Changing an antibody against YhbY

The target is the bacterial ribosome assembly RNA-binding protein YhbY: MDELEGFQRRHLRSLAHPLRPVVMIGKEGLTEAVLAKTDQELLAHELIKVRFGDWKEEKRALLAEMAEKLLAEVVGVVGHVGILFRQNREPKKRKIRVPARPRAQAGRAGGGGGAGS

The starting antibody Fv, numbered sequentially along each chain, is: VH: QVQLVQSGAEVKKPGASVKVSCKASGYTFTHFIISWVRQAPGQGIEWMGWISPKSGRTNYAQKVQGRVTMTTDRSTSTAYMDLRSLRSDDTAVYYCARHLPWIPPYLPLEDAEYVWGQGTTVTVSS VL: DVVMTQSPLSLPVTLGQPASISCRSSQSLKDGLFSTALNWFQQRPGQSPRRLIYKASIRDSGVPDRFSGSGSGTDFTLKISRVEAEDVGFYYCMQDIDGTFTFGGGTKVEIK

This is the structural model for those sequences.
Amino acid sequence: MDELEGFQRRHLRSLAHPLRPVVMIGKEGLTEAVLAKTDQELLAHELIKVRFGDWKEEKRALLAEMAEKLLAEVVGVVGHVGILFRQNREPKKRKIRVPARPRAQAGRAGGGGGAGS
Amino acid sequence: QVQLVQSGAEVKKPGASVKVSCKASGYTFTHFIISWVRQAPGQGIEWMGWISPKSGRTNYAQKVQGRVTMTTDRSTSTAYMDLRSLRSDDTAVYYCARHLPWIPPYLPLEDAEYVWGQGTTVTVSS
Amino acid sequence: DVVMTQSPLSLPVTLGQPASISCRSSQSLKDGLFSTALNWFQQRPGQSPRRLIYKASIRDSGVPDRFSGSGSGTDFTLKISRVEAEDVGFYYCMQDIDGTFTFGGGTKVEIK
Repeated sequence: MDELEGFQRRHLRSLAHPLRPVVMIGKEGLTEAVLAKTDQELLAHELIKVRFGDWKEEKRALLAEMAEKLLAEVVGVVGHVGILFRQNREPKKRKIRVPARPRAQAGRAGGGGGAGS
Repeated sequence: QVQLVQSGAEVKKPGASVKVSCKASGYTFTHFIISWVRQAPGQGIEWMGWISPKSGRTNYAQKVQGRVTMTTDRSTSTAYMDLRSLRSDDTAVYYCARHLPWIPPYLPLEDAEYVWGQGTTVTVSS
Repeated sequence: DVVMTQSPLSLPVTLGQPASISCRSSQSLKDGLFSTALNWFQQRPGQSPRRLIYKASIRDSGVPDRFSGSGSGTDFTLKISRVEAEDVGFYYCMQDIDGTFTFGGGTKVEIK
């Protein structure tokens, strides 16, 4: 999965709005158990919320580390909740559609024609 | 087919710089980190550092800190290692490798395996 | 930096016999309750390195089950239960705790 663009992040944030956090970051930070749980939840749901019960000033750095280790994207941060996305490698198992954007309009009209997956 | 193809052999004088390229194909370039290692003739493997194409973050081995710069170009899926102030003991085969810094337990194993470039011989002699 | 010390430096073995390589780290490689940041690499003559073992004991994809890793903390062992001709080459341990990587000095395995 390529790096997410801004409109894709906005779309994923809207899909994440009704979700409840499934991973909690406590005083011990990014333990192996937390990372393994996050990996499992990303595989099952693709789009998840992570709540920071501790490490609140470091939340963005910890989310970036999580994304790096888990091959995930940070979709956004709302309060003390981070949003992570990792699309399943197998297209048949994908649950969340990420909107496509037509190639940049440098010299070509017809944007929006490639949307849909 | 995941593949890393490195630039060709280089011969340099002490004090010069060398920039080795590593072009990746067959996978999503921003999903993995790129490590650079080297192996001097008849010697073991020495890790030089890694770079994340996704974030641009780097981590350099202490021995080369201050002399190395690692960069990537996402548009060409290419990683670069620039080593400055060359010395004769920098003579080595330089390898790039894509891999994960941490292996998620539920990802398929083939996504977790190391993939290596073919190596680039750099010779530093007066 | 974490120092990795391997022994022996050279290991002549008889084909079909077991081989054992030791690796010691200058500090604990524990990364969580059951995770250990220790890897084993093989480098056949003239080839790029290949990872055999990660997390001290887990075989990488396609690695034969005659290779096994064990140990925890600071002391680790790679075992080859029955050496085959294709196992000739160099073996390296490597630590990857805290985002820094350090290789051991290597062990040459050769058939005597």

All structures and outcomes here come from computational prediction, and real binding may differ.

The first trial takes the starting design as its baseline. Heavy-chain P101, in CDR-H3, rests against target K69. True or false: the P101->L variant is predicted to bind the target better than the baseline.

Result: True, it is predicted to outperform it, and it becomes the baseline. Leucine touches target E68 as well as K69, probably by reaching further along their aliphatic stems. Heavy-chain Y106 picks up target L43, while heavy-chain P105 leaves target A36.

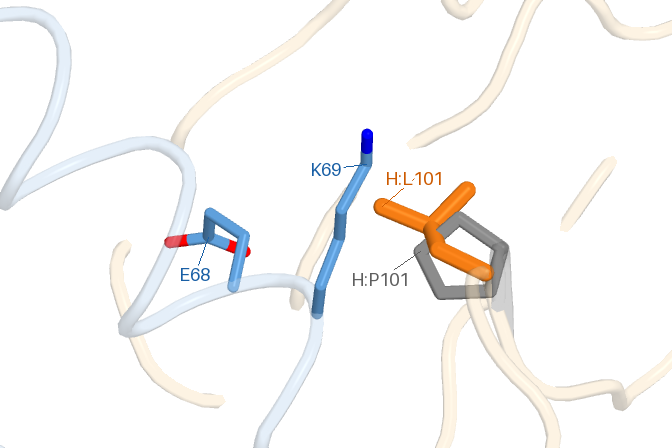
Heavy-chain P101->L, with the old side chain in gray, the new one in orange, and target E68 and K69 in blue. Dashes in these pictures mark polar contacts in a single prediction; a bond that most other predictions lack is treated as absent in the text.

Heavy-chain D111, also in CDR-H3, has no lasting contact with the target. Predict the effect of D111->E on complex formation.

Result: Complex formation is predicted to be favoured, and the change is kept. Glutamate forms a salt bridge with target R89, likely because its extra methylene brings the charge within reach. The antibody also shifts: heavy-chain P104 meets target L70 and L71, P105 meets target D39, and heavy-chain K54 stops packing against target L71, A72 and E73.

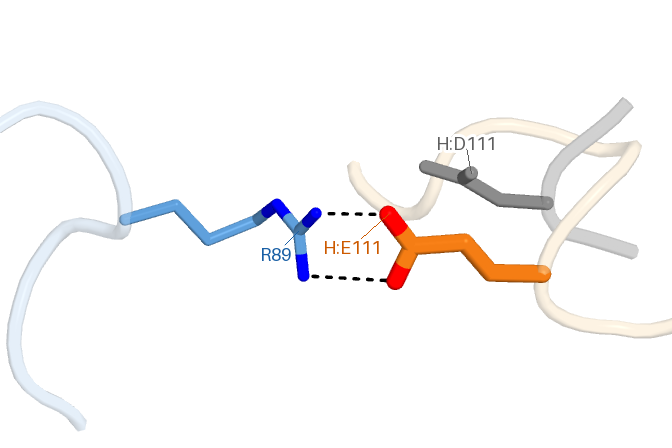
Heavy-chain D111->E with target R89.

Heavy-chain Y106, in CDR-H3, has a backbone hydrogen bond to target D39 and lies against target D39, L43, R86 and R89. Is the Y106->F variant expected to bind worse than the baseline?

Result: No, it is predicted to bind better, and it is the new baseline. Phenylalanine keeps those contacts and adds target L71. The hydroxyl appears dispensable, and a less polar ring may sit more comfortably among leucines and arginine stems.

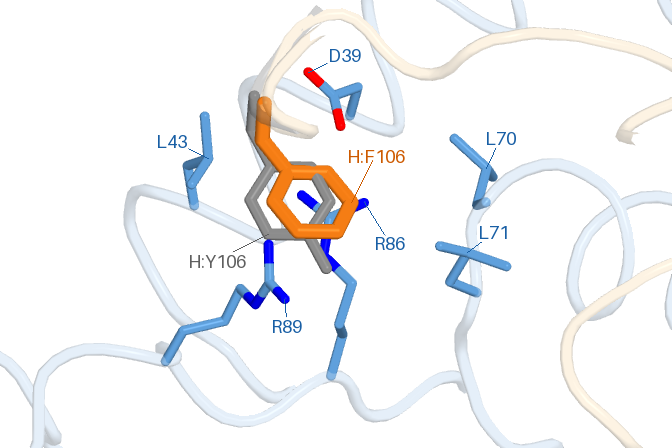
Heavy-chain Y106->F with target D39, L43, L70, L71, R86 and R89.

Heavy-chain P108, in CDR-H3, only grazes target R89. Should we expect P108->D to leave binding intact, or change it?

Result: The prediction is a change for the worse, so proline stays. Aspartate finds no stable partner despite the nearby arginine. Heavy-chain L101 gains contact with target K69, but F106 stops packing on target D39. Proline may matter here for shaping the loop.

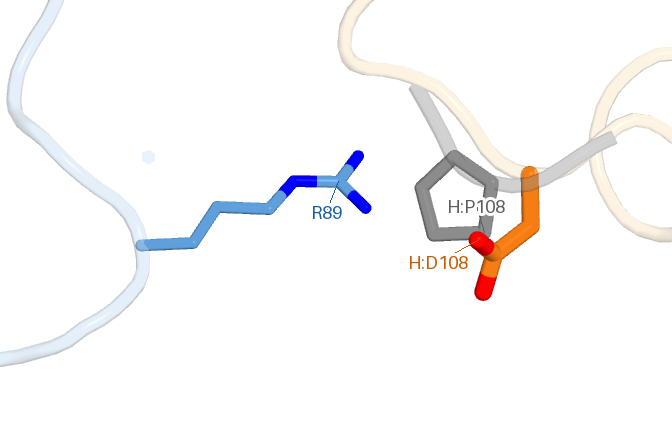
Heavy-chain P108->D with target R89.

Heavy-chain F106 lies against target D39, L43, L71, R86 and R89, and light-chain K55, in CDR-L2, forms a salt bridge with target E32. True or false: heavy-chain F106->G / light-chain K55->H would outperform the baseline in predicted binding.

Result: False, it is predicted to underperform by a wide margin, and both changes are dropped. Neither new residue holds on to the target, and the antibody repositions. Glycine removes the ring, and mostly neutral histidine is a poor partner for glutamate, but the trial cannot apportion the loss.

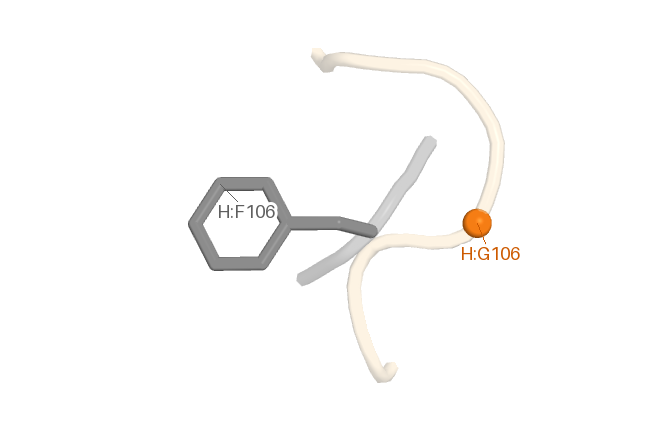
Heavy-chain F106->G, with the old binder laid onto the new pose and no target residue near enough to draw.

Heavy-chain P105 touches target D39, next to where F106 packs and makes its backbone hydrogen bond. What is the predicted effect of P105->L / F106->D on complex formation?

Result: Complex formation is predicted to be about the same, and the baseline stands. D106 retains only target L43, while L105 also touches L43 and takes over the backbone hydrogen bond to D39. Leucine may be making up for the missing ring.

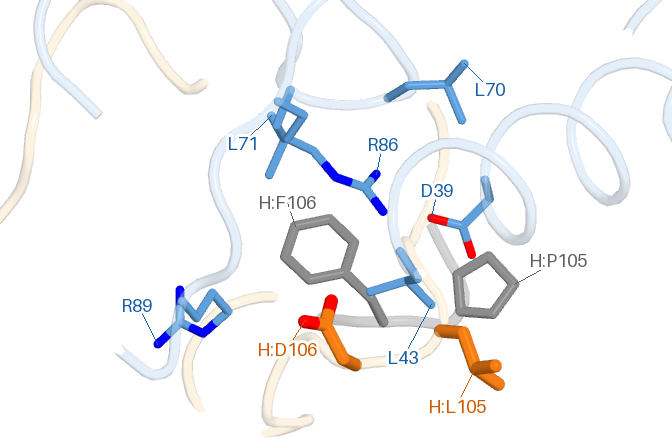
Heavy-chain P105->L / F106->D with target D39, L43, L70, L71, R86 and R89.

Heavy-chain P104, in CDR-H3, sits against target L71. Is the P104->A variant predicted to bind worse than the baseline?

Result: Yes, far worse in the prediction, and it is discarded. Alanine leaves L71 and merely brushes target D39. Heavy-chain P105 and F106 stop packing on D39, and heavy-chain K54 loses a hydrogen bond to the backbone of target A72. Proline probably supplies both a snug nonpolar contact and the rigidity that places its neighbours.

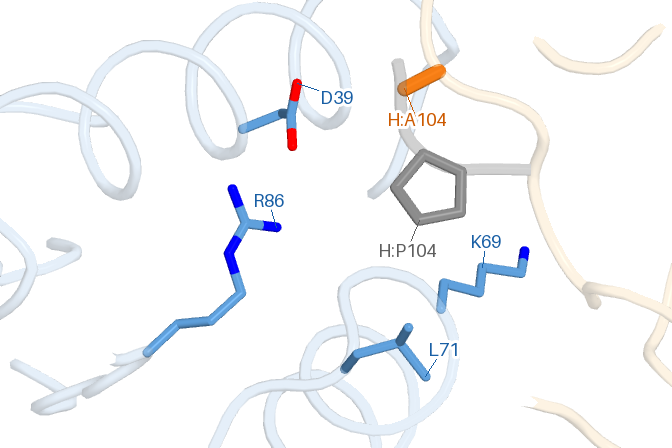
Heavy-chain P104->A with target D39, K69, L71 and R86.

In CDR-L1, light-chain D31 lightly touches target E32 and S35 rests against it. Should we expect D31->L / S35->Y to preserve binding, or alter it?

Result: Predicted binding becomes much worse, so neither change is kept. The new residues meet E32 much as the old ones did, yet heavy-chain P104, P105 and F106 lose target L71, D39 and L43, respectively. The added bulk may disturb CDR-H3, though the local contacts do not explain the loss or single out either change.

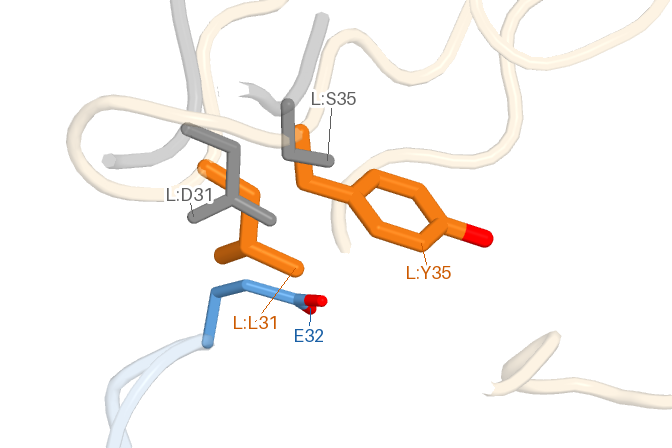
Light-chain D31->L / S35->Y with target E32.

Heavy-chain L107, in CDR-H3, contacts target L71. True or false: the L107->I variant would beat the baseline in predicted binding.

Result: False, it is expected to bind less well, and leucine remains. Isoleucine still reaches L71, but neighbouring F106 no longer packs on target D39 or L71. Branching closer to the backbone may nudge the ring out of place.

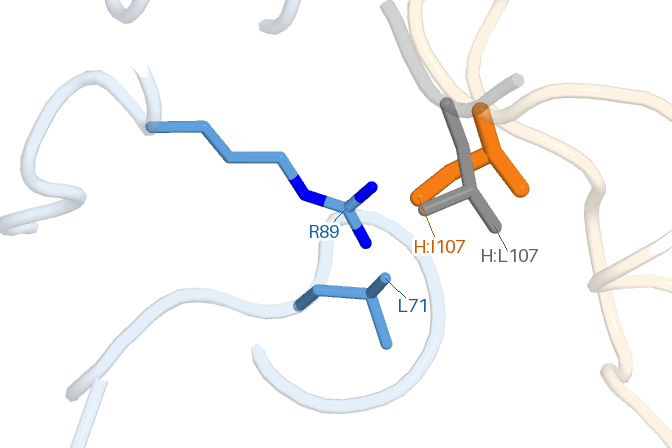
Heavy-chain L107->I with target L71 and R89.

Heavy-chain W102, in CDR-H3, hydrogen-bonds to target E32 and nestles among target E32, L35, A36, K69 and L70. Predict how W102->D affects complex formation.

Result: Complex formation is predicted to be strongly disfavoured, and the change is rejected. No reliable bound arrangement emerges, so new contacts cannot be described. Aspartate likely fails to fill the largely nonpolar site and brings a negative charge close to E32.

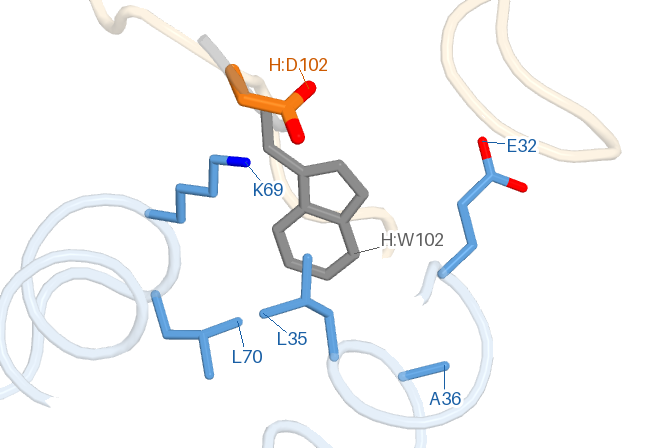
Heavy-chain W102->D with target E32, L35, A36, K69 and L70.

Heavy-chain F106 spans target D39, L43, L71, R86 and R89. Is F106->D on its own expected to bind worse than the baseline?

Result: Yes, it is predicted to be far worse, and the baseline holds. Aspartate makes no persistent contact, the antibody moves, and heavy-chain P104 and P105 lose target L71 and D39. A small acid seems ill suited to a patch of leucines beside D39. Since the same change was tolerated alongside P105->L, that leucine evidently compensated.

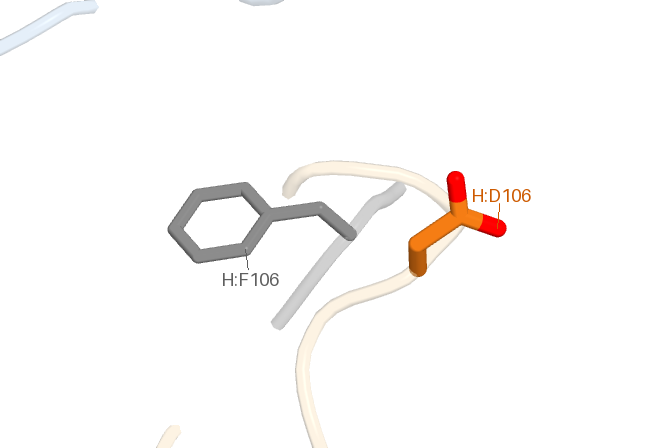
Heavy-chain F106->D, with the old binder laid onto the new pose and no target residue close enough to show.

Heavy-chain E111 forms a salt bridge with target R89. Should we expect E111->S to leave binding as it is, or change it?

Result: It changes predicted binding greatly for the worse, so glutamate stays. Serine does not engage the target, the antibody shifts, and heavy-chain P104, P105 and F106 all give up contacts. With the earlier aspartate, this suggests the position needs both charge and length.

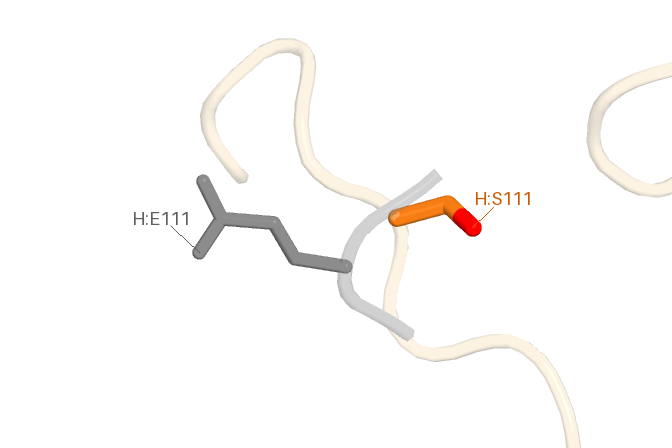
Heavy-chain E111->S, with the old binder laid onto the new pose and no target residue within drawing range.

Heavy-chain S52, in CDR-H2, hydrogen-bonds to target E68, while light-chain I58, in CDR-L2, has no regular target contact. True or false: heavy-chain S52->Q / light-chain I58->E is predicted to outperform the baseline.

Result: True, it is predicted to bind better, and both changes enter the baseline. Glutamine packs against E68 in place of the hydrogen bond, light-chain E58 stays clear of the target, and light-chain S35 leaves target E32. These contacts offer no clear reason for the gain, and neither change can be credited alone.

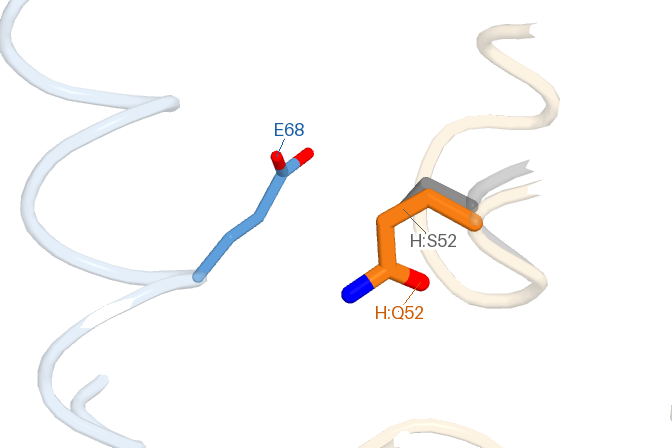
Heavy-chain S52->Q with target E68.

Heavy-chain F106 still covers target D39, L43, L71, R86 and R89. Predict the outcome of F106->L for complex formation.

Result: Complex formation is predicted to be heavily disfavoured, and phenylalanine is retained. Leucine keeps the backbone hydrogen bond to D39 but packs only on target Q40 and L43. The salt bridge from light-chain K55 to target E32 also goes. Hydrophobicity alone seems insufficient, perhaps because a broad ring is needed to reach L71 and the arginines.

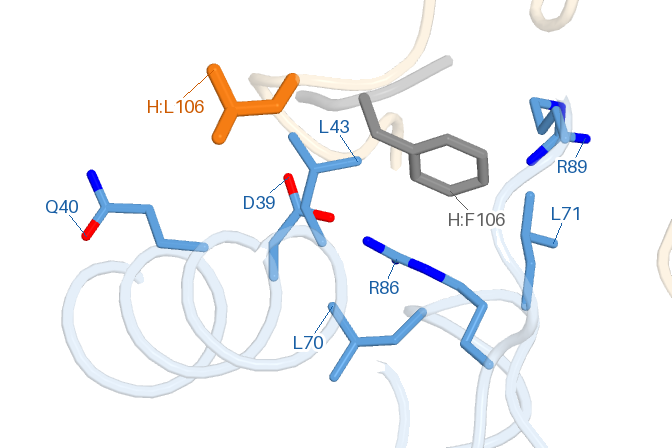
Heavy-chain F106->L with target D39, Q40, L43, L70, L71, R86 and R89.

Heavy-chain P104 rests on target L71. Is the P104->Y variant expected to be a worse binder than the baseline?

Result: Yes, it is predicted to be much worse, and it is not adopted. The prediction settles on no dependable complex. Tyrosine may be too large here, and like alanine it gives up proline's hold on the backbone.

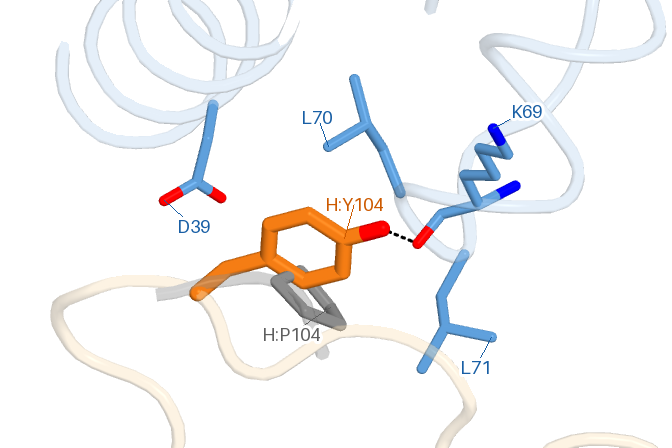
Heavy-chain P104->Y with target D39, K69, L70 and L71.

The best design carries heavy-chain S52->Q / P101->L / Y106->F / D111->E and light-chain I58->E. It has a confidently modelled interface and is predicted to bind far better than the start: VH: QVQLVQSGAEVKKPGASVKVSCKASGYTFTHFIISWVRQAPGQGIEWMGWIQPKSGRTNYAQKVQGRVTMTTDRSTSTAYMDLRSLRSDDTAVYYCARHLLWIPPFLPLEEAEYVWGQGTTVTVSS VL: DVVMTQSPLSLPVTLGQPASISCRSSQSLKDGLFSTALNWFQQRPGQSPRRLIYKASERDSGVPDRFSGSGSGTDFTLKISRVEAEDVGFYYCMQDIDGTFTFGGGTKVEIK

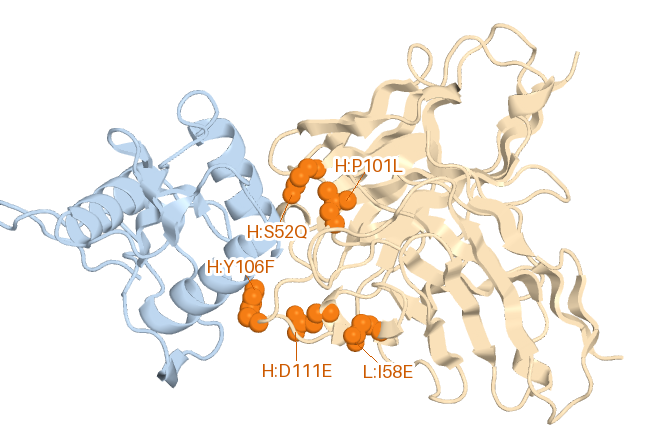
The final complex, with the target in pale blue, the binder in pale orange and the side chains that differ from the start as orange spheres.

Against YhbY, the predictions favour an interface built on heavy-chain CDR-H3. They favour tryptophan at 102 among target E32, L35, K69 and L70, phenylalanine at 106 across target L43, L71, R86 and R89, and glutamate at 111 to reach R89. Prolines at 104 and 108 and leucine at 107 appear to keep this loop seated. Leucine is preferred to proline at 101, although it has no steady contact in the final model.

Around this core, positive side chains meet the target's acids: heavy-chain K54 with E73, R57 with E68 and R74 with E3, and light-chain K55 with E32. None of these was tested alone. The predictions argue against an acid at heavy-chain 102 or 108, a shorter side chain at 111, replacing P104, branching near the backbone at 107, and enlarging light-chain 31 and 35 together. They also disfavour removing the ring at heavy-chain 106, which was tolerated only with leucine at 105.